The target is a Calx-beta domain-containing protein from Hyphomicrobiales.

Target sequence: MSRSAVFVVTLSKASTQTVTVAYTTAPGTAVAPSDFTAESGTLTFLPGQTTKQIMVPVRDTLPGTVDEEFTVVLSAPTNATLATSSAPCTIPGEDALSGPVVSINNVSVPNP

Starting nanobody, numbered sequentially along the chain: EVQLVESGGGLVQAGGSLRLSCVASGITISGDVMAWYRQPPGNERDWVATIGEGFTRYADSVKGRFTVSRDNAKNTLYLQMNSLEPEDTATYYCWDQENEIWGQGTLVTVSS

Here is the predicted structure of the unmutated complex.
Amino acid sequence: MSRSAVFVVTLSKASTQTVTVAYTTAPGTAVAPSDFTAESGTLTFLPGQTTKQIMVPVRDTLPGTVDEEFTVVLSAPTNATLATSSAPCTIPGEDALSGPVVSINNVSVPNP
Amino acid sequence: EVQLVESGGGLVQAGGSLRLSCVASGITISGDVMAWYRQPPGNERDWVATIGEGFTRYADSVKGRFTVSRDNAKNTLYLQMNSLEPEDTATYYCWDQENEIWGQGTLVTVSS
Repeated sequence: MSRSAVFVVTLSKASTQTVTVAYTTAPGTAVAPSDFTAESGTLTFLPGQTTKQIMVPVRDTLPGTVDEEFTVVLSAPTNATLATSSAPCTIPGEDALSGPVVSINNVSVPNP
Repeated sequence: EVQLVESGGGLVQAGGSLRLSCVASGITISGDVMAWYRQPPGNERDWVATIGEGFTRYADSVKGRFTVSRDNAKNTLYLQMNSLEPEDTATYYCWDQENEIWGQGTLVTVSS
């Protein structure tokens, strides 16, 4: 089974408009493709939707003592603003039974 | 062909500065997520900095001393390194996430 880091992106409230947000992975001590699969794209929240997920495949690490991290960065929102524009994900060196779950909260629905 | 070529390394006294360049050919780096890594002699590769559209991130060990930037017109990624310390001695590599390619490296030696 492949393992994925799951990034949960939430709107602070439902919008009557379509909200879009661009995203990309950004390497840190973890680098693609060896530690994770680079992903980029656009999340689309239809009116009423408040939650979307970004799935980033991560690779099982060989036994080791050092955790590695990468970041998912949000940008270019439409009909919303970003309260938090990035969230790191740590890939555990040897204890990753399931992919890490990271929330990128607070994509706020603002007055534009 | 597609390649990244680093330059600007050399010998520098502690407290000094260097600017590394990473010139891309065969690809356009505008908009790409790119990073600098370094490999100290006899040690594993360390992350230094990451740049994308609208964001930069730095390893704690270099934050405040190093600045990553790029000049899209020259298709070149830069790393400005200030207040160099002997622990910064390493071969420095640039990396482009979109194309999954590494440069060949440039050696930086910081003497005390």

Every structure and binding outcome here came from computation, and none was measured in an experiment.

## Variant 1: G54D/R57F

Let's begin in the binder's CDR2, where G54D/R57F was predicted to make the complex more stable. Arg57 had formed a hydrogen bond with the target's Thr71, whereas Phe57 lay against Ala26, Thr71 and Val73. Asp54 just grazed the target's Ser75, where glycine had made no lasting contact. An aromatic ring plausibly suited that largely nonpolar strand surface, though the two changes were not tested apart. This variant became the current lead.

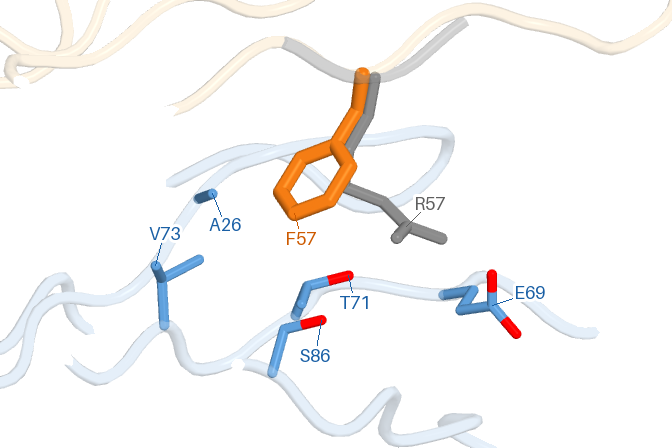
R57F near the target's Ala26, Thr71 and Val73, with the old side chain gray, the new one orange and target residues blue. The close-ups each come from a single predicted structure, whose polar contacts are dashed; a bond that most other predictions lack is treated as absent in the text.

## Variant 2: T50R/F55D

Taken together, T50R/F55D appeared in the model to disfavor binding strongly. In the lead's CDR2, Thr50 touched the target's Pro27 and hydrogen-bonded to its backbone, while Phe55 covered Thr24, Ala26 and Val73. The variant could not be placed reliably on the target. Either new charge may have been costly against this uncharged surface, and the lead stood.

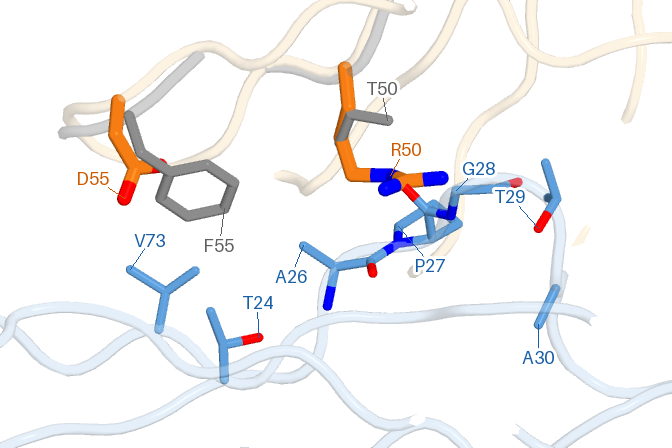
T50R/F55D laid onto the earlier design's pose, near the target's Thr24, Ala26, Pro27 and Val73.

## Variant 3: T50N/D54Y

In this binder, T50N/D54Y reduced predicted binding. Asn50 kept both the contact with the target's Pro27 and the backbone hydrogen bond, and Tyr54 met Ser75 more fully than aspartate had. Elsewhere, though, the binder's Phe57 lost touch with Ala26. A small shift in how CDR2 sat could explain the loss, but we cannot pin it on either change. Neither was kept.

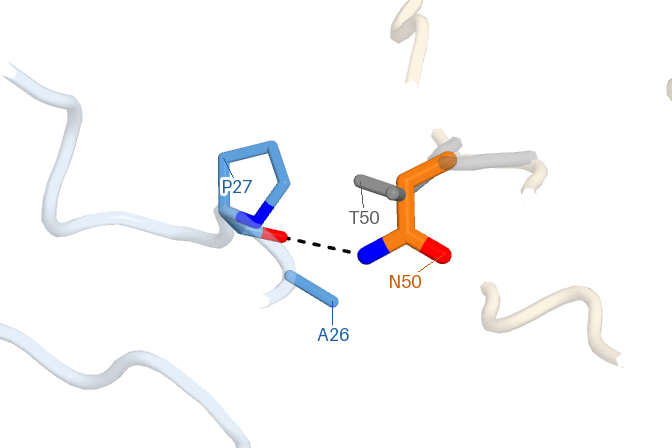
T50N beside the target's Ala26 and Pro27.

## Variant 4: V33N/F57V

The modelled interaction of V33N/F57V lost a great deal of strength against the current lead. Val33, in CDR1, had rested on the target's Ala26 and Pro27, and Phe57 had spanned Ala26, Thr71 and Val73. No dependable binding arrangement emerged. One change made a nonpolar contact polar and the other shortened a large side chain, so both may have weakened the cover around Ala26.

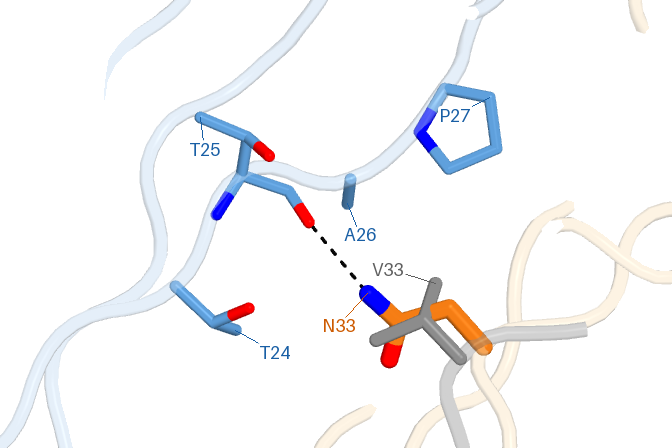
V33N beside the target's Thr24, Thr25, Ala26 and Pro27.

## Variant 5: E98F

Moving to CDR3, the prediction for E98F was essentially no change in affinity. Glu98 had no persistent partner on the target, while Phe98 reached Ala38, Glu39 and Ser40. Notice that the added contact brought no clear benefit, perhaps because this partly polar edge offered the ring little to bury. The current lead stayed as it was.

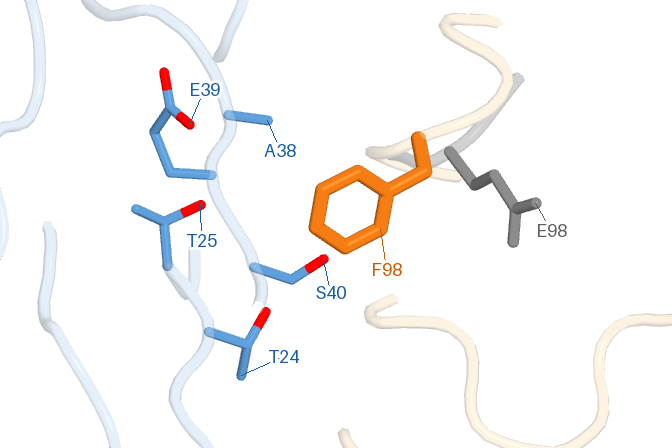
E98F near the target's Ala38, Glu39 and Ser40.

## Variant 6: E100I

With E100I, also in CDR3, the complex was expected to be about as stable as before. Glutamate and isoleucine both leaned on the target's Pro33, and the binder's Trp95 picked up a contact with Pro27. The carbon portion of either side chain could apparently serve against the proline ring, with no need for a charge. The change was not adopted.

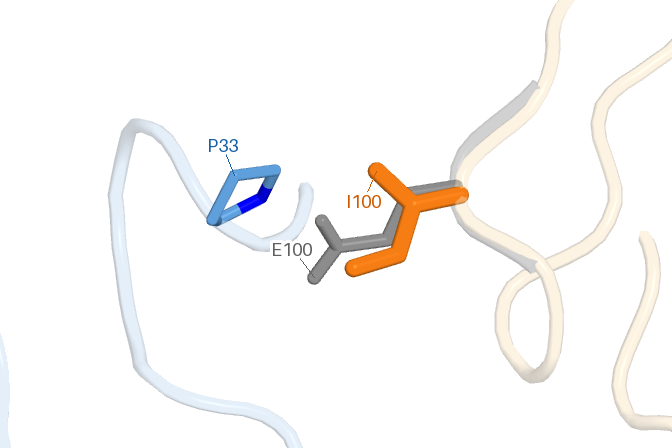
E100I next to the target's Pro33.

## Variant 7: V33F/E100F

The pair V33F/E100F appeared, by computation, to be highly unfavorable for binding. Val33 had sat against the target's Ala26 and Pro27, and Glu100 against Pro33, but with both replaced the model found no convincing complex. A ring may have been too bulky for the space valine filled, although Phe100 could also have contributed. The lead was unchanged.

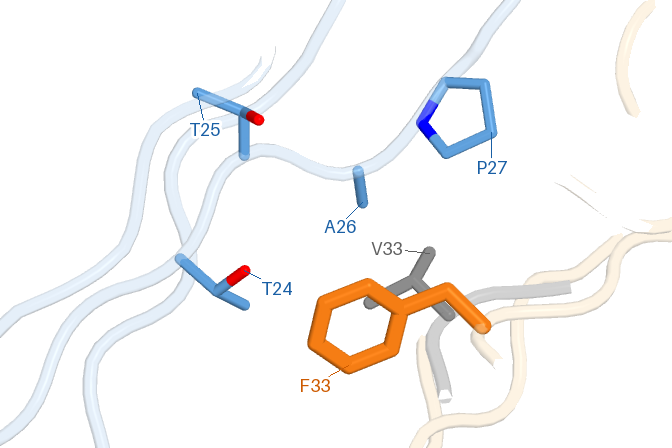
V33F beside the target's Thr24, Thr25, Ala26 and Pro27.

## Variant 8: E98F/N99R

E98F/N99R boosted the binder's predicted binding. Phe98 again met the target's Ala38, Glu39 and Ser40, where glutamate had held nothing steadily, and the binder's Val33 gained a contact with Thr24. Position 99 had no lasting partner as either asparagine or arginine.

Since E98F alone had been neutral, the difference came with N99R, by itself or in concert with Phe98. The contacts do not explain how. Arginine might have influenced the loop's shape or offered a longer-range attraction to this acidic target. Both changes went into the new lead.

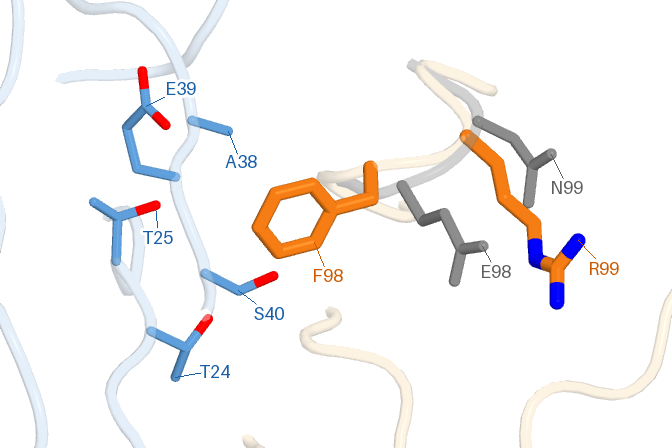
E98F/N99R near the target's Ala38, Glu39 and Ser40.

## Variant 9: E100S

The E100S variant made a weaker computed interaction than the current lead. Glu100 had lain against the target's Pro33, and serine only brushed it. Recall that isoleucine had been tolerated here in the previous lead. Together, these results suggested that the position needed enough side chain to reach the proline. Glu100 stayed.

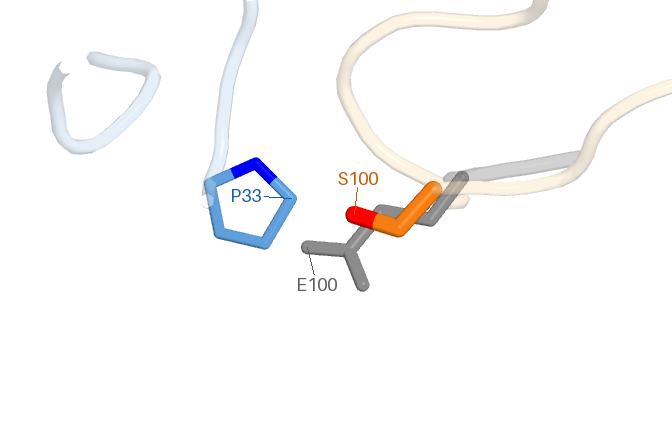
E100S next to the target's Pro33.

## Variant 10: Q97F

For Q97F, the predicted outcome was a large loss of affinity. Gln97, in CDR3, had hydrogen-bonded to both the backbone and the side chain of the target's Thr25, while touching Pro27 and Ala38. The variant had no trustworthy placement. Phenylalanine cannot make those bonds and is bulkier, so lost pairing and crowding were both likely causes. This single change, which was discarded, showed how much depended on the glutamine.

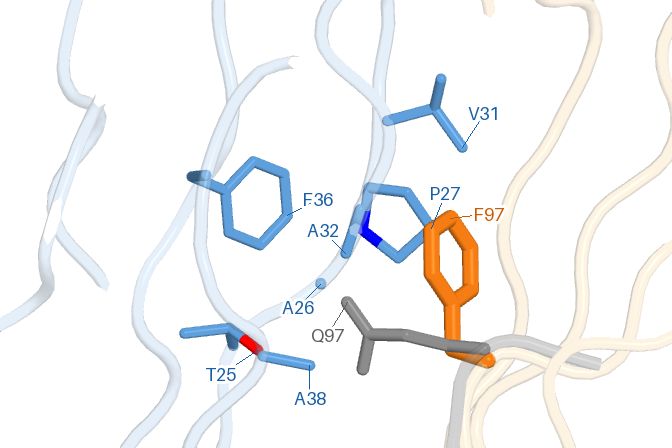
Q97F laid onto the earlier design's pose, near the target's Thr25, Pro27 and Ala38.

## Variant 11: W95Y

Once the binder acquired W95Y, the modelled complex was more stable. In the current lead, this CDR3 tryptophan had contacted the target's Val31. Tyr95 instead lay against Pro27 and hydrogen-bonded to the backbone of Ala32. Its neighbors gained too, with the binder's Gln97 settling against Thr25 and Phe36, and framework Trp102 reaching Val31.

The smaller ring probably let the surfaces fit more closely, while its hydroxyl offered the target's loop a polar partner. This variant took over as the lead.

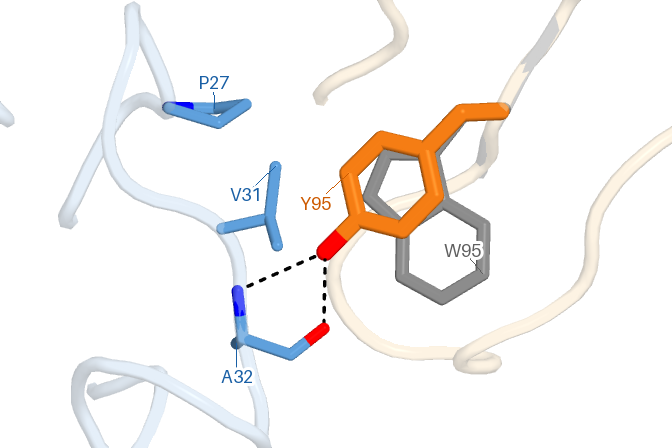
W95Y among the target's Pro27, Val31 and Ala32.

## Variant 12: V33Y/F55W

In the prediction, V33Y/F55W appeared to work heavily against binding. Val33 had touched the target's Ala26, and Phe55 had covered Thr24, Ala26 and Val73. The variant yielded no credible complex. Both changes added bulk over the same stretch of strand, so crowding was a reasonable guess, though either could have been responsible. The current lead held.

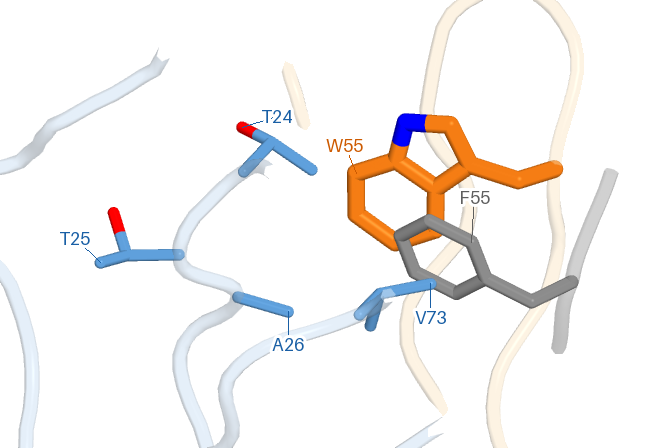
F55W near the target's Thr24, Ala26 and Val73.

## Variant 13: Y95W/F98M

Y95W/F98M lowered computed binding. The restored tryptophan touched the target's Pro27, Val31 and Ala32, but lacked tyrosine's backbone hydrogen bond. Met98 did not maintain phenylalanine's contacts with Ala38, Glu39 and Ser40. The binder's Val33 gained Pro27, while Gln97 lost its close fit against Thr25, Pro27 and Phe36.

The result agreed with the earlier preference for tyrosine at 95, leaving methionine's share uncertain. Tyr95 and Phe98 were retained.

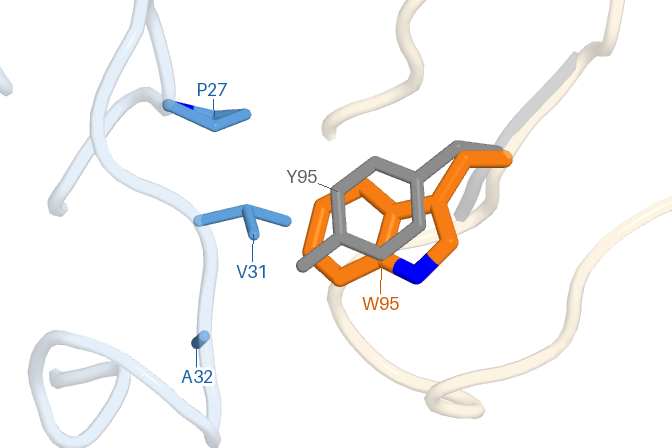
Y95W among the target's Pro27, Val31 and Ala32.

## Variant 14: T50D/F98L

The predicted interaction of T50D/F98L fell far short of the current lead's. Thr50 had touched the target's Pro27 and bonded to its backbone, and Phe98 had lain along Ala38, Glu39 and Ser40. The model could not settle on a bound arrangement. Earlier designs had bound in the model without any steady contact from position 98, so suspicion fell more on Asp50, which would put a charge beside the proline backbone. That remained an inference, and neither change was kept.

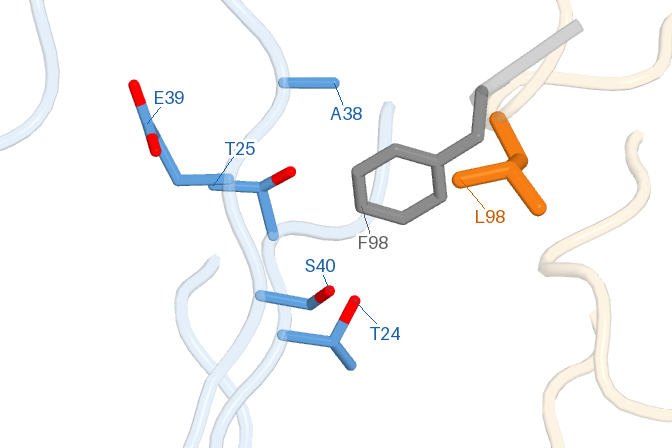
F98L laid onto the earlier design's pose, near the target's Ala38, Glu39 and Ser40.

## Variant 15: V33M/Q97L

For V33M/Q97L, the computation pointed to a steep drop in affinity. Val33 had met the target's Ala26, while Gln97 had hydrogen-bonded to Thr25 and nestled against Pro27, Phe36 and Ala38. No reliable complex was found. Leucine is close to glutamine in size but lacks its amide, which suggested that polar pairing mattered, although the longer Met33 may also have interfered. The lead carried on unchanged.

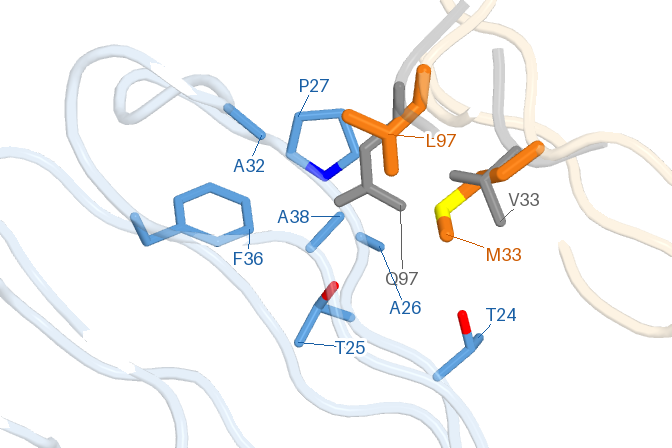
V33M/Q97L near the target's Thr25, Ala26, Pro27, Phe36 and Ala38.

## Variant 16: F55Y/Q97W

With F55Y/Q97W, the complex was expected to be far less stable. Phe55 had covered the target's Thr24, Ala26 and Val73, and Gln97 had gripped Thr25. The variant's position on the target was left uncertain. Given the result for Q97F, a still larger ring at 97 could have been enough to explain this, so we learned little about the added hydroxyl at 55. Both changes were set aside.

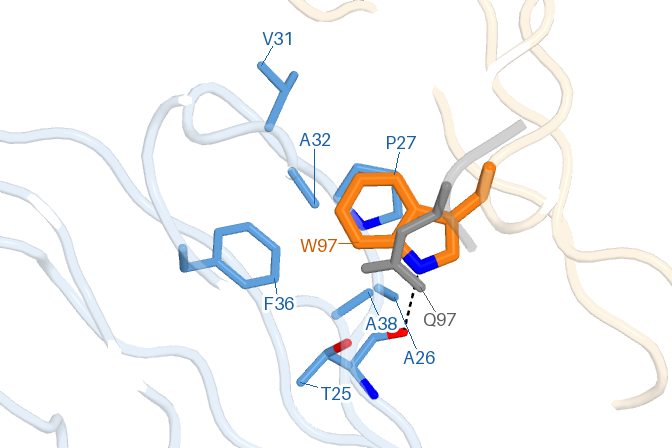
Q97W near the target's Thr25, Pro27, Phe36 and Ala38.

## Variant 17: Y95I/Q97H

Y95I/Q97H appeared, in the model, to disfavor binding sharply. Tyr95 had touched the target's Pro27 and bonded to the Ala32 backbone, and Gln97 had bonded to Thr25. Here too, no plausible complex could be established. Isoleucine has neither ring nor hydroxyl, and histidine, though polar, may not have matched glutamine's reach and geometry. Their effects could not be separated, and the lead remained.

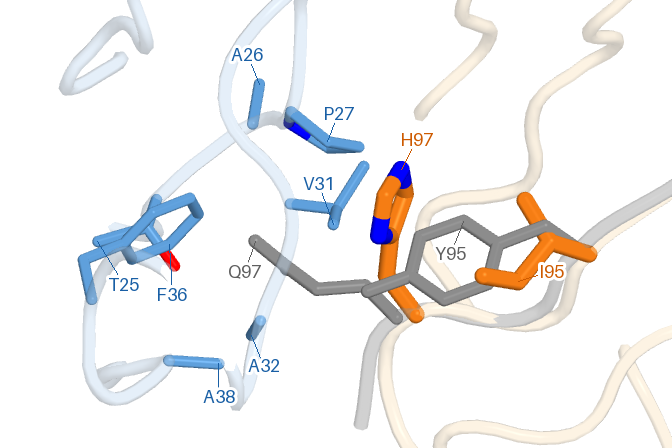
Y95I/Q97H laid onto the earlier design's pose, near the target's Thr25, Pro27, Ala32 and Phe36.

## The final design and what the target favored

The best design overall was variant 11, carrying G54D/R57F/W95Y/E98F/N99R. It was predicted to bind far better than the starting nanobody, with a confidently modelled interface.

Final sequence: EVQLVESGGGLVQAGGSLRLSCVASGITISGDVMAWYRQPPGNERDWVATIGEDFTFYADSVKGRFTVSRDNAKNTLYLQMNSLEPEDTATYYCYDQFREIWGQGTLVTVSS

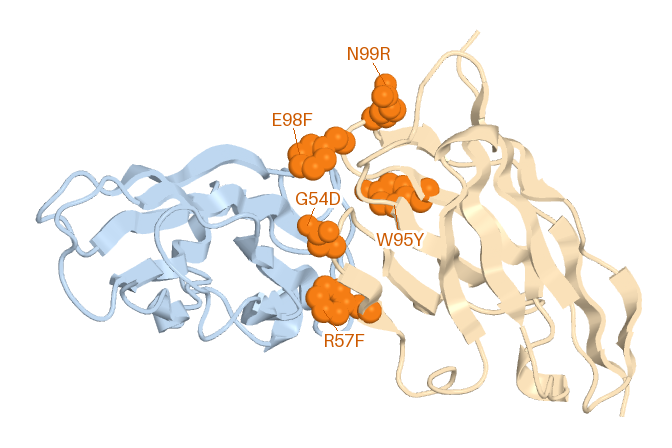
The whole final complex, with the target pale blue, the binder pale orange and side chains that differ from the start as orange spheres.

So what did this target want? The predictions favored a binder that paired with exposed backbone from Thr25 to Ala32 and covered the nonpolar surface around it. The binder's Gln97 bonded to Thr25, Thr50 to Pro27, and Tyr95 to Ala32, where it outperformed tryptophan. Framework Tyr37 bonded to Gly28, with Trp47 and Trp102 also resting on that target loop, though these framework residues were never varied.

Over the target's Ala26 and the neighboring strand, the favored designs had a compact valine at binder position 33 and phenylalanines at 55 and 57. Position 100 needed enough side chain to reach Pro33, as glutamate or isoleucine did. At the edge, Phe98 helped only in company with Arg99, and the role of Asp54 was unresolved.

The predictions argued most clearly against replacing Gln97 or shrinking position 100 to serine. They also discouraged charge at 50 or 55, bulk or polarity at 33, a larger ring at 55 and a small residue at 57, although those warnings all came from paired changes.